# A nanobody against the phosphatase YfbT

The surface covered on the target, phosphatase YfbT from Propionibacteriaceae, was made of loops and a short stretch of helix, with acidic and basic side chains close together. The binder was a 126-residue nanobody (VHH). All structures and effects described here came from computation, and none was measured by experiment.

Target sequence (possibly one domain of the protein): MASDDLGPLTDRLFEAVLFDSDGTLIDSTPVVARSWARWSHKYRIGDSDVRHGVPVIEIVDELIDPPLRPQALADIRSYELNDVEGVVAMPGAVEALRALDADTSAIATSCDRDLMEVRLAASAIPAPPVVVTRTDVEHGKPAPDAWLEAARRIGADPRRCLVVEDSQVGVNAARAAGCATLGLRTTTAEGPEADARVQDLSRVRFHKDPDGVRISLR

Starting nanobody: QVQLVESGGGLVQAGDSLRLSCAASGRTSSNRPMGWFRQALGKEREFVAVIRRFGREAYYTDSVKGRFTISRDNAKNTVYLQMNSLKPEDTAVYYCARYREPSLDGYKEEDAYDYWGQGTQVTVSS

In silico complex, binder last:
Amino acid sequence: MASDDLGPLTDRLFEAVLFDSDGTLIDSTPVVARSWARWSHKYRIGDSDVRHGVPVIEIVDELIDPPLRPQALADIRSYELNDVEGVVAMPGAVEALRALDADTSAIATSCDRDLMEVRLAASAIPAPPVVVTRTDVEHGKPAPDAWLEAARRIGADPRRCLVVEDSQVGVNAARAAGCATLGLRTTTAEGPEADARVQDLSRVRFHKDPDGVRISLR
Amino acid sequence: QVQLVESGGGLVQAGDSLRLSCAASGRTSSNRPMGWFRQALGKEREFVAVIRRFGREAYYTDSVKGRFTISRDNAKNTVYLQMNSLKPEDTAVYYCARYREPSLDGYKEEDAYDYWGQGTQVTVSS
Repeated sequence: MASDDLGPLTDRLFEAVLFDSDGTLIDSTPVVARSWARWSHKYRIGDSDVRHGVPVIEIVDELIDPPLRPQALADIRSYELNDVEGVVAMPGAVEALRALDADTSAIATSCDRDLMEVRLAASAIPAPPVVVTRTDVEHGKPAPDAWLEAARRIGADPRRCLVVEDSQVGVNAARAAGCATLGLRTTTAEGPEADARVQDLSRVRFHKDPDGVRISLR
Repeated sequence: QVQLVESGGGLVQAGDSLRLSCAASGRTSSNRPMGWFRQALGKEREFVAVIRRFGREAYYTDSVKGRFTISRDNAKNTVYLQMNSLKPEDTAVYYCARYREPSLDGYKEEDAYDYWGQGTQVTVSS
């Protein structure tokens, strides 16, 4: 098992902590698996042919003939939107959000707003008021747009924000935004290449400070 | 609900310095940008300075740049305005105000601020 290590992040005072949603705060694995299984069945695609971790549009473009692509994209979106069974909080997510003030935390997600709303409701996490979705920005991850917009809305300097992410795409977006990065090993065994990595949020303690947030290992 | 109380005003001579304080109480743990406005007799209230919620960046009206410094101590929920090289035209009632949003946008406009102090008089004699 890879060890937990915050490295030099423990010496930092952050203005805010910015969280990804799926794989970081929310476990949507069961619904994603069911949605793609249903999609693969409809379009006669083998389960092994769907490359997970690849953007939905690329999967559709790779596997679906051009005339069918608009419907195939709409179907997978509809399946995910209409199924929240088994969506739960990730380990440590509720504790992390409760330890932070609502104005020193935010969510930035690759989900569209409608999907993010149903998943937040199903997970019952105490979501902060600032939630930046794919719908809110011009360019999705790995472009920095979502992280920059989250920082702007919360009034924090991106260079003094900590991004918590489980994916390399999200960490790359955070680096492009100038943020520090904490990777979680919730989606892959190694986790993304980031400034530090831990197993999940249950391994991190967040400490309020009058000028921001500090972190330590639990 | 937030309450803001200014102090430190008074009568001084041109060239003197004063330091104004603004103590915030109530639900002040919701960090917001904080500003100072002033109103001279017979004039509209005007923007003087504002500081970001974390105290790292500040903005000033042109007439006070280089002479006034806004700062904050978040542990004490207090904002300061250090006024150096005071001029008779700095004579006004100075108001502390809390910006409505976490991020600054349109910070020179009074209607962007949701809580105001009662003001403290600064009089600079020639």

Numbering runs sequentially along each chain, not by an antibody scheme. All mutations were in the binder, and each variant was built on and compared with the working design, the best one so far.

## 1. R32P/F54I

In the starting design, R32 in CDR1 formed a salt bridge with target D103, and F54 in CDR2 packed against target E15 and D211. The variant's predicted affinity was far lower than that of the working design. No reliable pose emerged. Proline removes the charge and constrains the backbone, while isoleucine lacks a flat ring, so either could have been responsible.

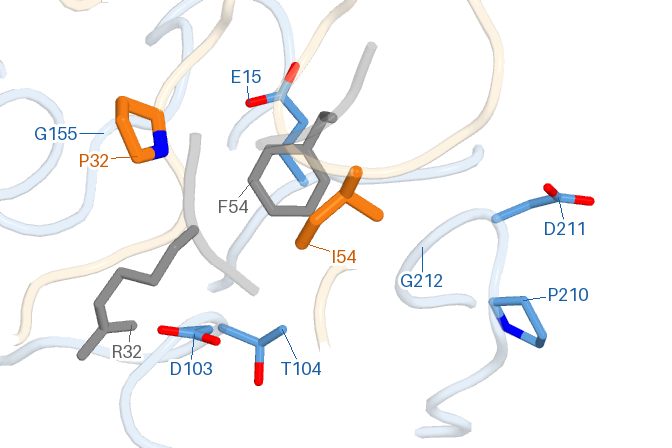
R32P/F54I near target E15, D103 and D211, with old side chains in gray, new ones in orange and target residues in blue. The close-ups each come from a single predicted structure, whose polar contacts are dashed; the text goes by what most predictions agree on, which may be fewer bonds.

## 2. F54S/P102R

F54 lay against target E15 and D211, and P102 in CDR3 against target I154. With F54S/P102R in place, the binder was predicted to fall far short of the working design. It could not be placed with confidence. Serine offers little packing surface, and arginine would bring a long, charged chain to a hydrophobic contact; both were plausible costs.

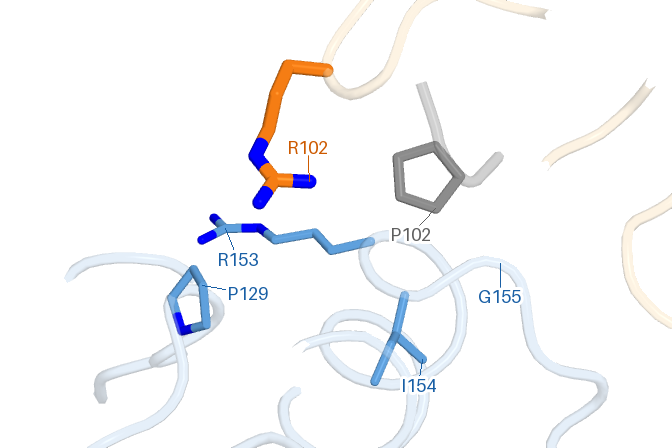
P102R, overlaid on the earlier design's pose, near target R153, I154 and G155.

## 3. N31P/F54K

N31 in CDR1 only grazed target D103 and P210, while F54 packed on target E15 and D211. The computed change in binding was a large decrease, and the pose was uncertain. Lysine might seem a natural partner for those acidic residues, but they may have served mainly as a surface for the ring. Proline could also have distorted CDR1.

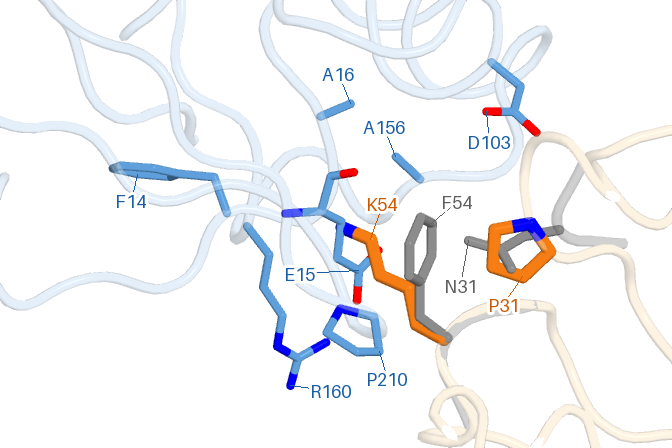
N31P/F54K, overlaid on the earlier design's pose, near target E15, D103 and P210.

## 4. N31S/R52S

N31 made its faint contacts, whereas R52 in CDR2 formed a salt bridge with target E15 and a hydrogen bond to the backbone of target G155. The change seemed to do little to predicted binding, and the working design stayed as it was.

Neither new serine held a steady contact, but binder S30 gained packing on target D101 and a hydrogen bond to target D103. R52 thus appeared dispensable despite its contacts, perhaps because these gains offset the loss or because binder R56 also paired with target E15.

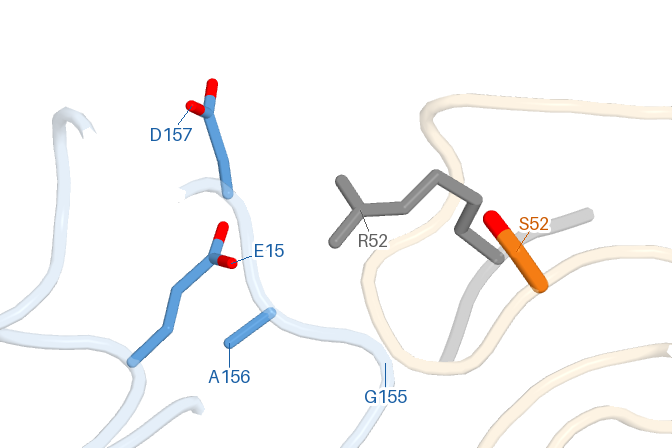
R52S near target E15, G155, A156 and D157.

## 5. N31G/R56K

N31 sat at the fringe of the interface. R56 in CDR2 formed a salt bridge with target E15 and packed against target R160, despite their like charges. Modelled affinity was much lower than the working design's, and no dependable pose was found. Lysine keeps the charge but lacks the flat guanidinium group that can both pair with a carboxylate and stack on another arginine. That loss, or a CDR1 loosened by glycine, may have mattered.

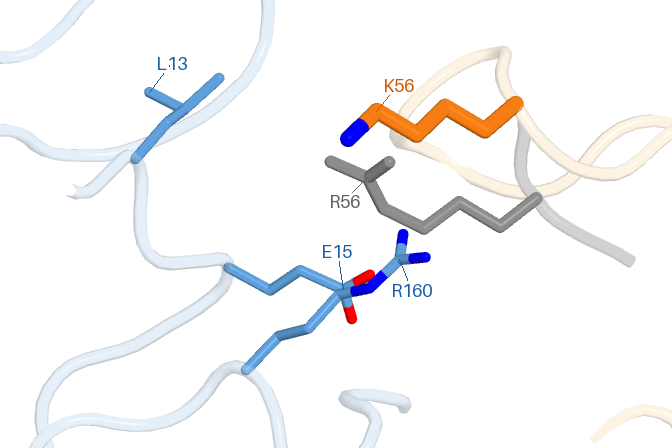
R56K near target L13, E15 and R160.

## 6. R32G/R56D

R32 and R56 formed salt bridges with target D103 and E15, respectively. Carrying these mutations, the binder was expected to underperform the working design by a wide margin. Its position on the target was unresolved. Glycine cannot pair with target D103, and aspartate would probably repel target E15, a cost that any attraction to target R160 apparently did not repay.

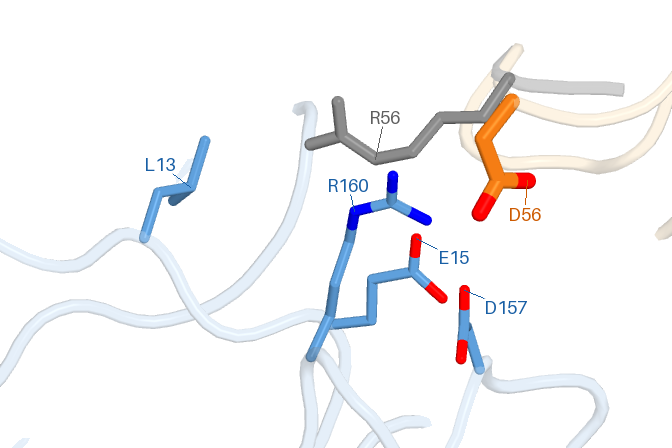
R56D, overlaid on the earlier design's pose, near target E15, D157 and R160.

## 7. S30N/R52Y

S30 in CDR1 had no steady target contact, and R52 engaged target E15 and the G155 backbone. Predicted binding dropped sharply, leaving no trustworthy pose. Since the R52S variant had been tolerated, losing arginine was an unlikely explanation on its own. A bulky ring may have crowded the target loop around G155, or asparagine may have fitted poorly at position 30.

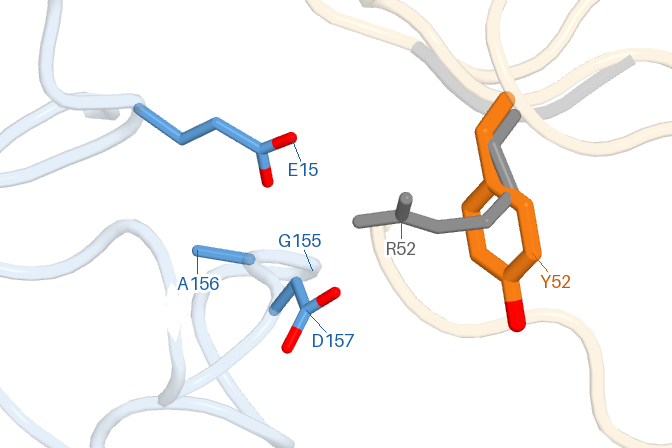
R52Y, overlaid on the earlier design's pose, near target E15, G155 and A156.

## 8. Y99L/S103A

Both positions were in CDR3. Y99 made no lasting target contact, and S103 hydrogen-bonded to the backbone of target R152. The change was predicted to help binding, and this variant became the working design.

L99 also stayed off the target, and A103 only brushed target R152, R153 and G155. However, binder D105 gained a salt bridge with target R152, and binder R56 lost its close approach to the like-charged target R160. CDR3 may have settled into a better position, although neither mutation could be credited separately.

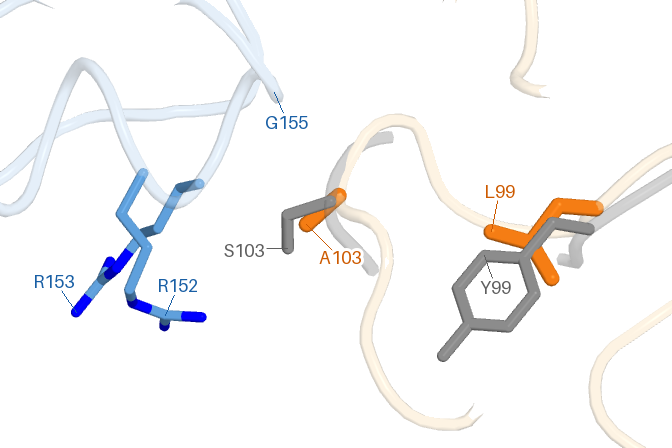
Y99L/S103A near target R152, R153 and G155.

## 9. E101T/A103N

Binder E101 in CDR3 had no steady contact, and A103 lightly touched target R152, R153 and G155. The variant's computed affinity was higher than the working design's, so both mutations were carried forward.

T101 made no steady contact either, but N103 hydrogen-bonded to the backbone of target R153. Carbonyls near a helix end are often free to accept a bond, and asparagine's amide seemed well placed to supply one. An indirect contribution from E101T remained possible.

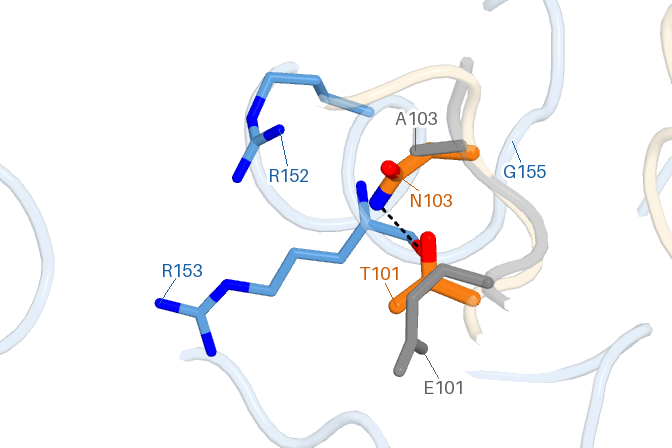
E101T/A103N near target R152, R153 and G155.

## 10. F54L/N103D

F54 now packed on target E15, D211 and G212, and N103 bonded to the target R153 backbone. With F54L/N103D, the binder was predicted to be far weaker than the working design.

It adopted a different pose. L54 only skimmed target E15, D103, T104 and P210, while the binder's new D103 packed on target D157 and formed a salt bridge with target R159. Aspartate cannot donate a hydrogen bond as asparagine does, and leucine packs differently from a ring. The new salt bridge apparently did not compensate.

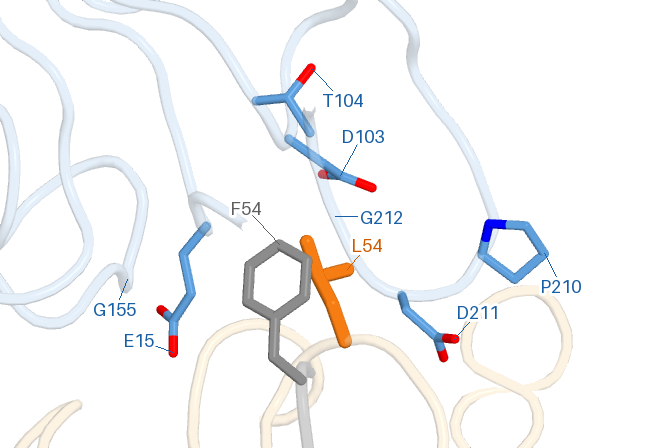
F54L near target E15, D103, P210 and D211.

## 11. S30G/F54A

By this stage S30 packed on and hydrogen-bonded to target D103, and F54 still rested on target E15, D211 and G212. The calculation showed a large loss of binding and gave no convincing pose. Removing both the hydroxyl and the ring probably weakened the hold of CDR1 and CDR2 together.

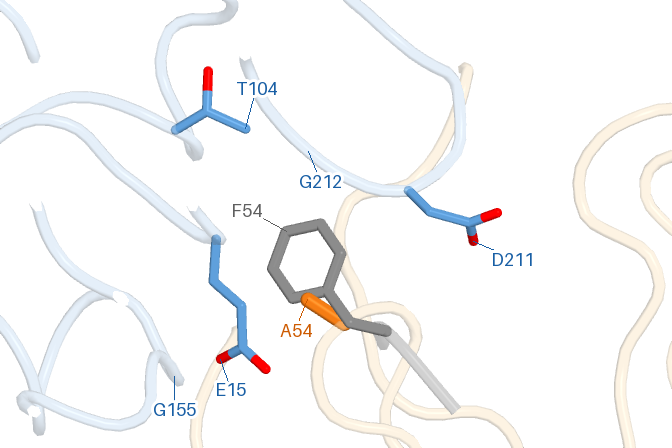
F54A, overlaid on the earlier design's pose, near target E15, D211 and G212.

## 12. N103S/E109D

N103 held its bond to the target R153 backbone, and E109 in CDR3 had no steady contact. The change seemed to hurt predicted binding. D109 stayed off the target, and S103 made only glancing contact with target R152, R153 and G155. Serine was probably too short to keep the bond to R153, which supported a role for asparagine without excluding an effect of E109D.

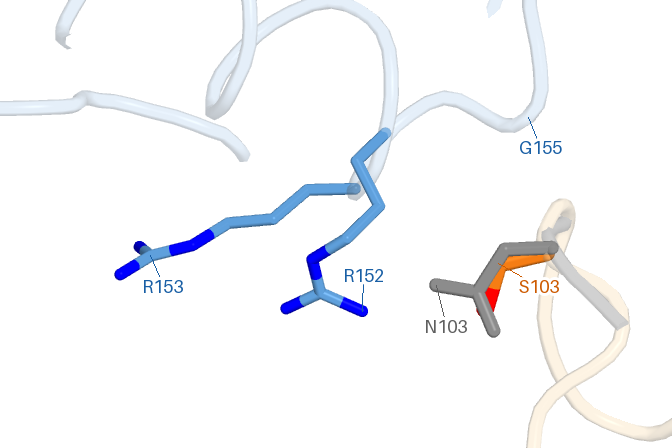
N103S near target R152, R153 and G155.

## 13. R32H/P102N

R32 formed its salt bridge with target D103, and P102 packed on target I154. Modelled affinity fell below that of the working design.

H32 made no steady contact, although N102 still packed on target I154. Binder N103 switched its backbone partner from target R153 to R152, framework residue N74 lost a hydrogen bond to the target P210 backbone, and binder R53 gained packing on target G155. Histidine, shorter and mostly uncharged, was probably a poor substitute for arginine, and losing proline may have let CDR3 shift.

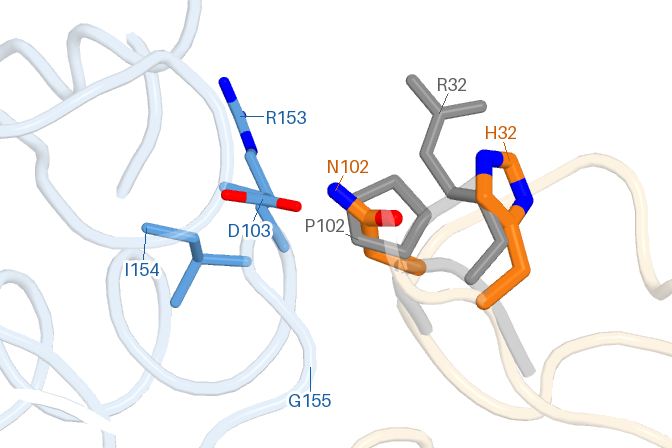
R32H/P102N near target D103, R153 and I154.

## 14. S29H/R53H

S29 in CDR1 just reached target D101. R53 in CDR2 packed on target D103 and hydrogen-bonded to the backbones of target D103 and I154. With both histidines in place, the binder was expected to bind far less well than the working design.

H29 only grazed target D103, and H53 target P210. Binder N31 gained hydrogen bonds and packing with target D103, but binder S30 and N103 lost their hydrogen bonds to the target. Histidine probably lacked the reach and donor groups with which R53 had bridged separate target segments.

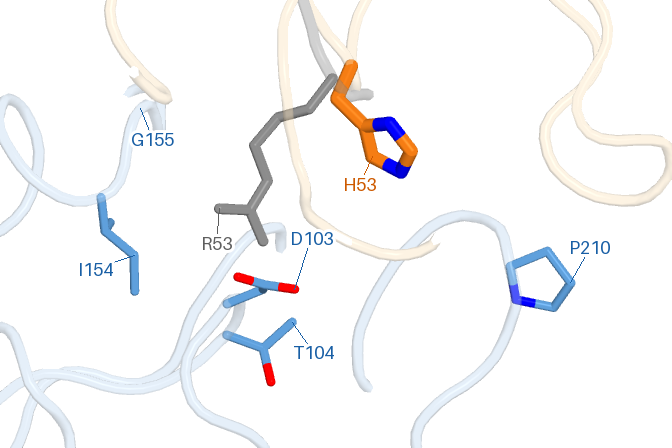
R53H near target D103, I154 and P210.

## 15. R52V/R53Y

R52 contacted target E15 and G155, and R53 linked the backbones of target D103 and I154. The predicted effect on binding was a steep decrease, with no well-defined pose. Tyrosine was unlikely to reproduce the hydrogen bonds of R53, though branched valine at position 52 could also have strained the loop.

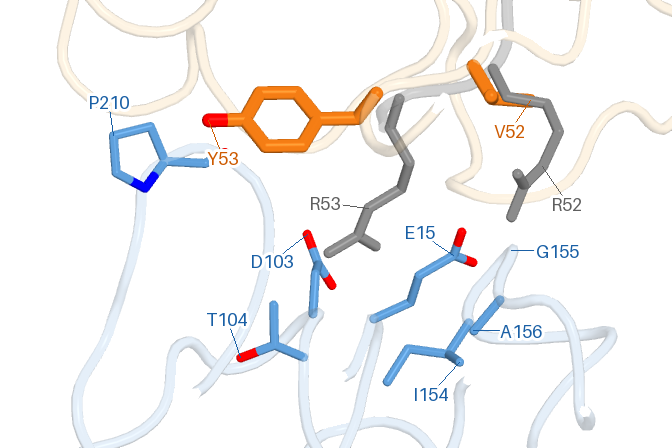
R52V/R53Y, overlaid on the earlier design's pose, near target E15, D103, I154 and G155.

## 16. S29P/R52G

S29 lightly touched target D101, and R52 retained its salt bridge with target E15 and its bond to the target G155 backbone. The change was computed to help binding, and the variant became the working design.

Neither P29 nor G52 had a steady target contact. Binder F54 gained packing on target A156, while N74 lost its bond to the target P210 backbone. Removing the long side chain may have let the ring settle against the target, and proline may have stiffened CDR1; their contributions were not separated.

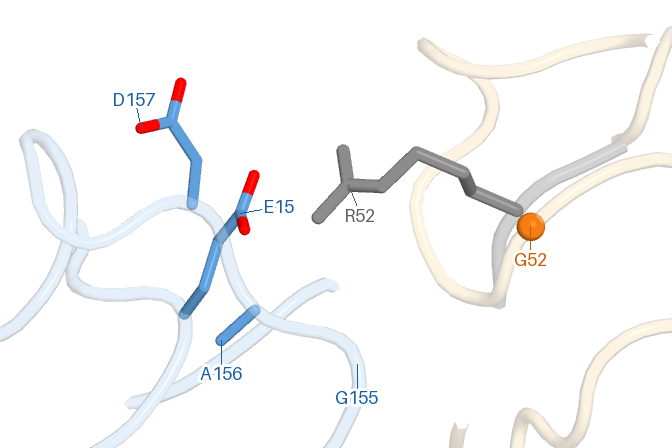
R52G near target E15, G155 and A156.

## 17. R32H/N103Q

R32 packed on target D103 and formed a salt bridge with it, while N103 packed on target R153 and bonded to its backbone. Predicted affinity was far below the working design's, and the binder could not be reliably positioned. Histidine probably gave up the salt bridge again, and glutamine's extra methylene may have carried its amide past the backbone partner.

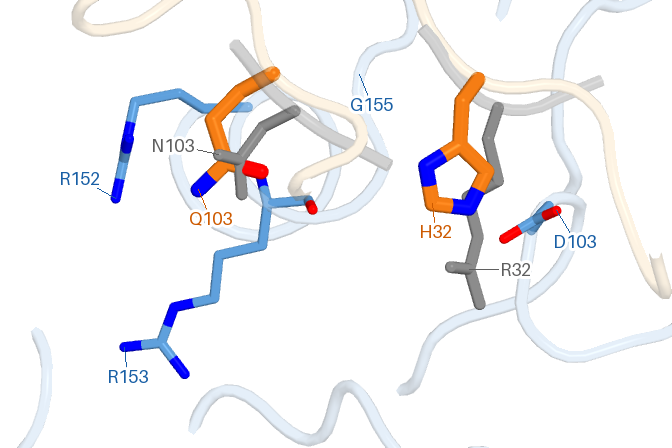
R32H/N103Q near target D103, R152 and R153.

## The best design and what the target favors

Variant 16 was the best overall, carrying S29P/R52G/Y99L/E101T/S103N relative to the start. It had a confidently modelled interface and was predicted to bind far better than the starting design.

Final nanobody: QVQLVESGGGLVQAGDSLRLSCAASGRTPSNRPMGWFRQALGKEREFVAVIGRFGREAYYTDSVKGRFTISRDNAKNTVYLQMNSLKPEDTAVYYCARLRTPNLDGYKEEDAYDYWGQGTQVTVSS

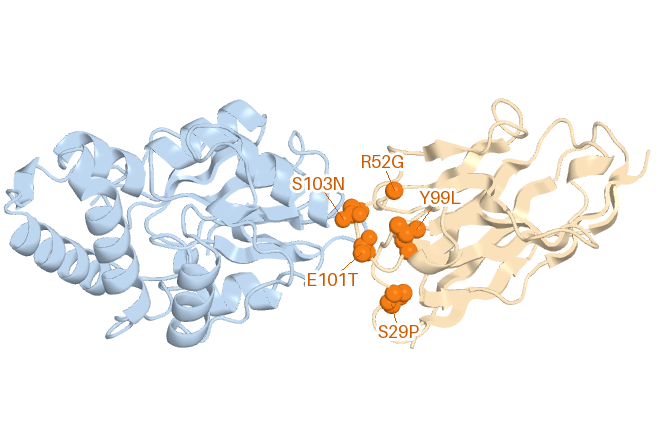
The whole final complex, with the target in pale blue, the binder in pale orange and side chains that differ from the start as orange spheres.

Because mutations came in pairs, preferences at single positions remained inferences. The predictions favored surrounding target D103 with a hydroxyl at binder position 30 and arginines at 32 and 53, with R53 also reaching the target I154 backbone. They favored phenylalanine at 54, packed on target E15, A156 and D211, and arginine at 56, paired with target E15. R56 again lay against target R160 in the final model, so that like-charge contact seemed tolerable.

At the target helix, the models favored proline at binder position 102 against target I154, asparagine at 103 bonded to the target R153 backbone, and aspartate at 105 paired with target R152. Framework residues N74 and A75 packed on target P210, with N74 also bonded to target D211, though neither they nor D105 were mutated.

The predictions argued against replacing R32, R53, F54 or R56, even with similar residues, and against exchanging N103 for serine, aspartate or glutamine. At position 52 they favored a very small residue: glycine or serine appeared in improved or unchanged variants, and valine or tyrosine only in much poorer ones.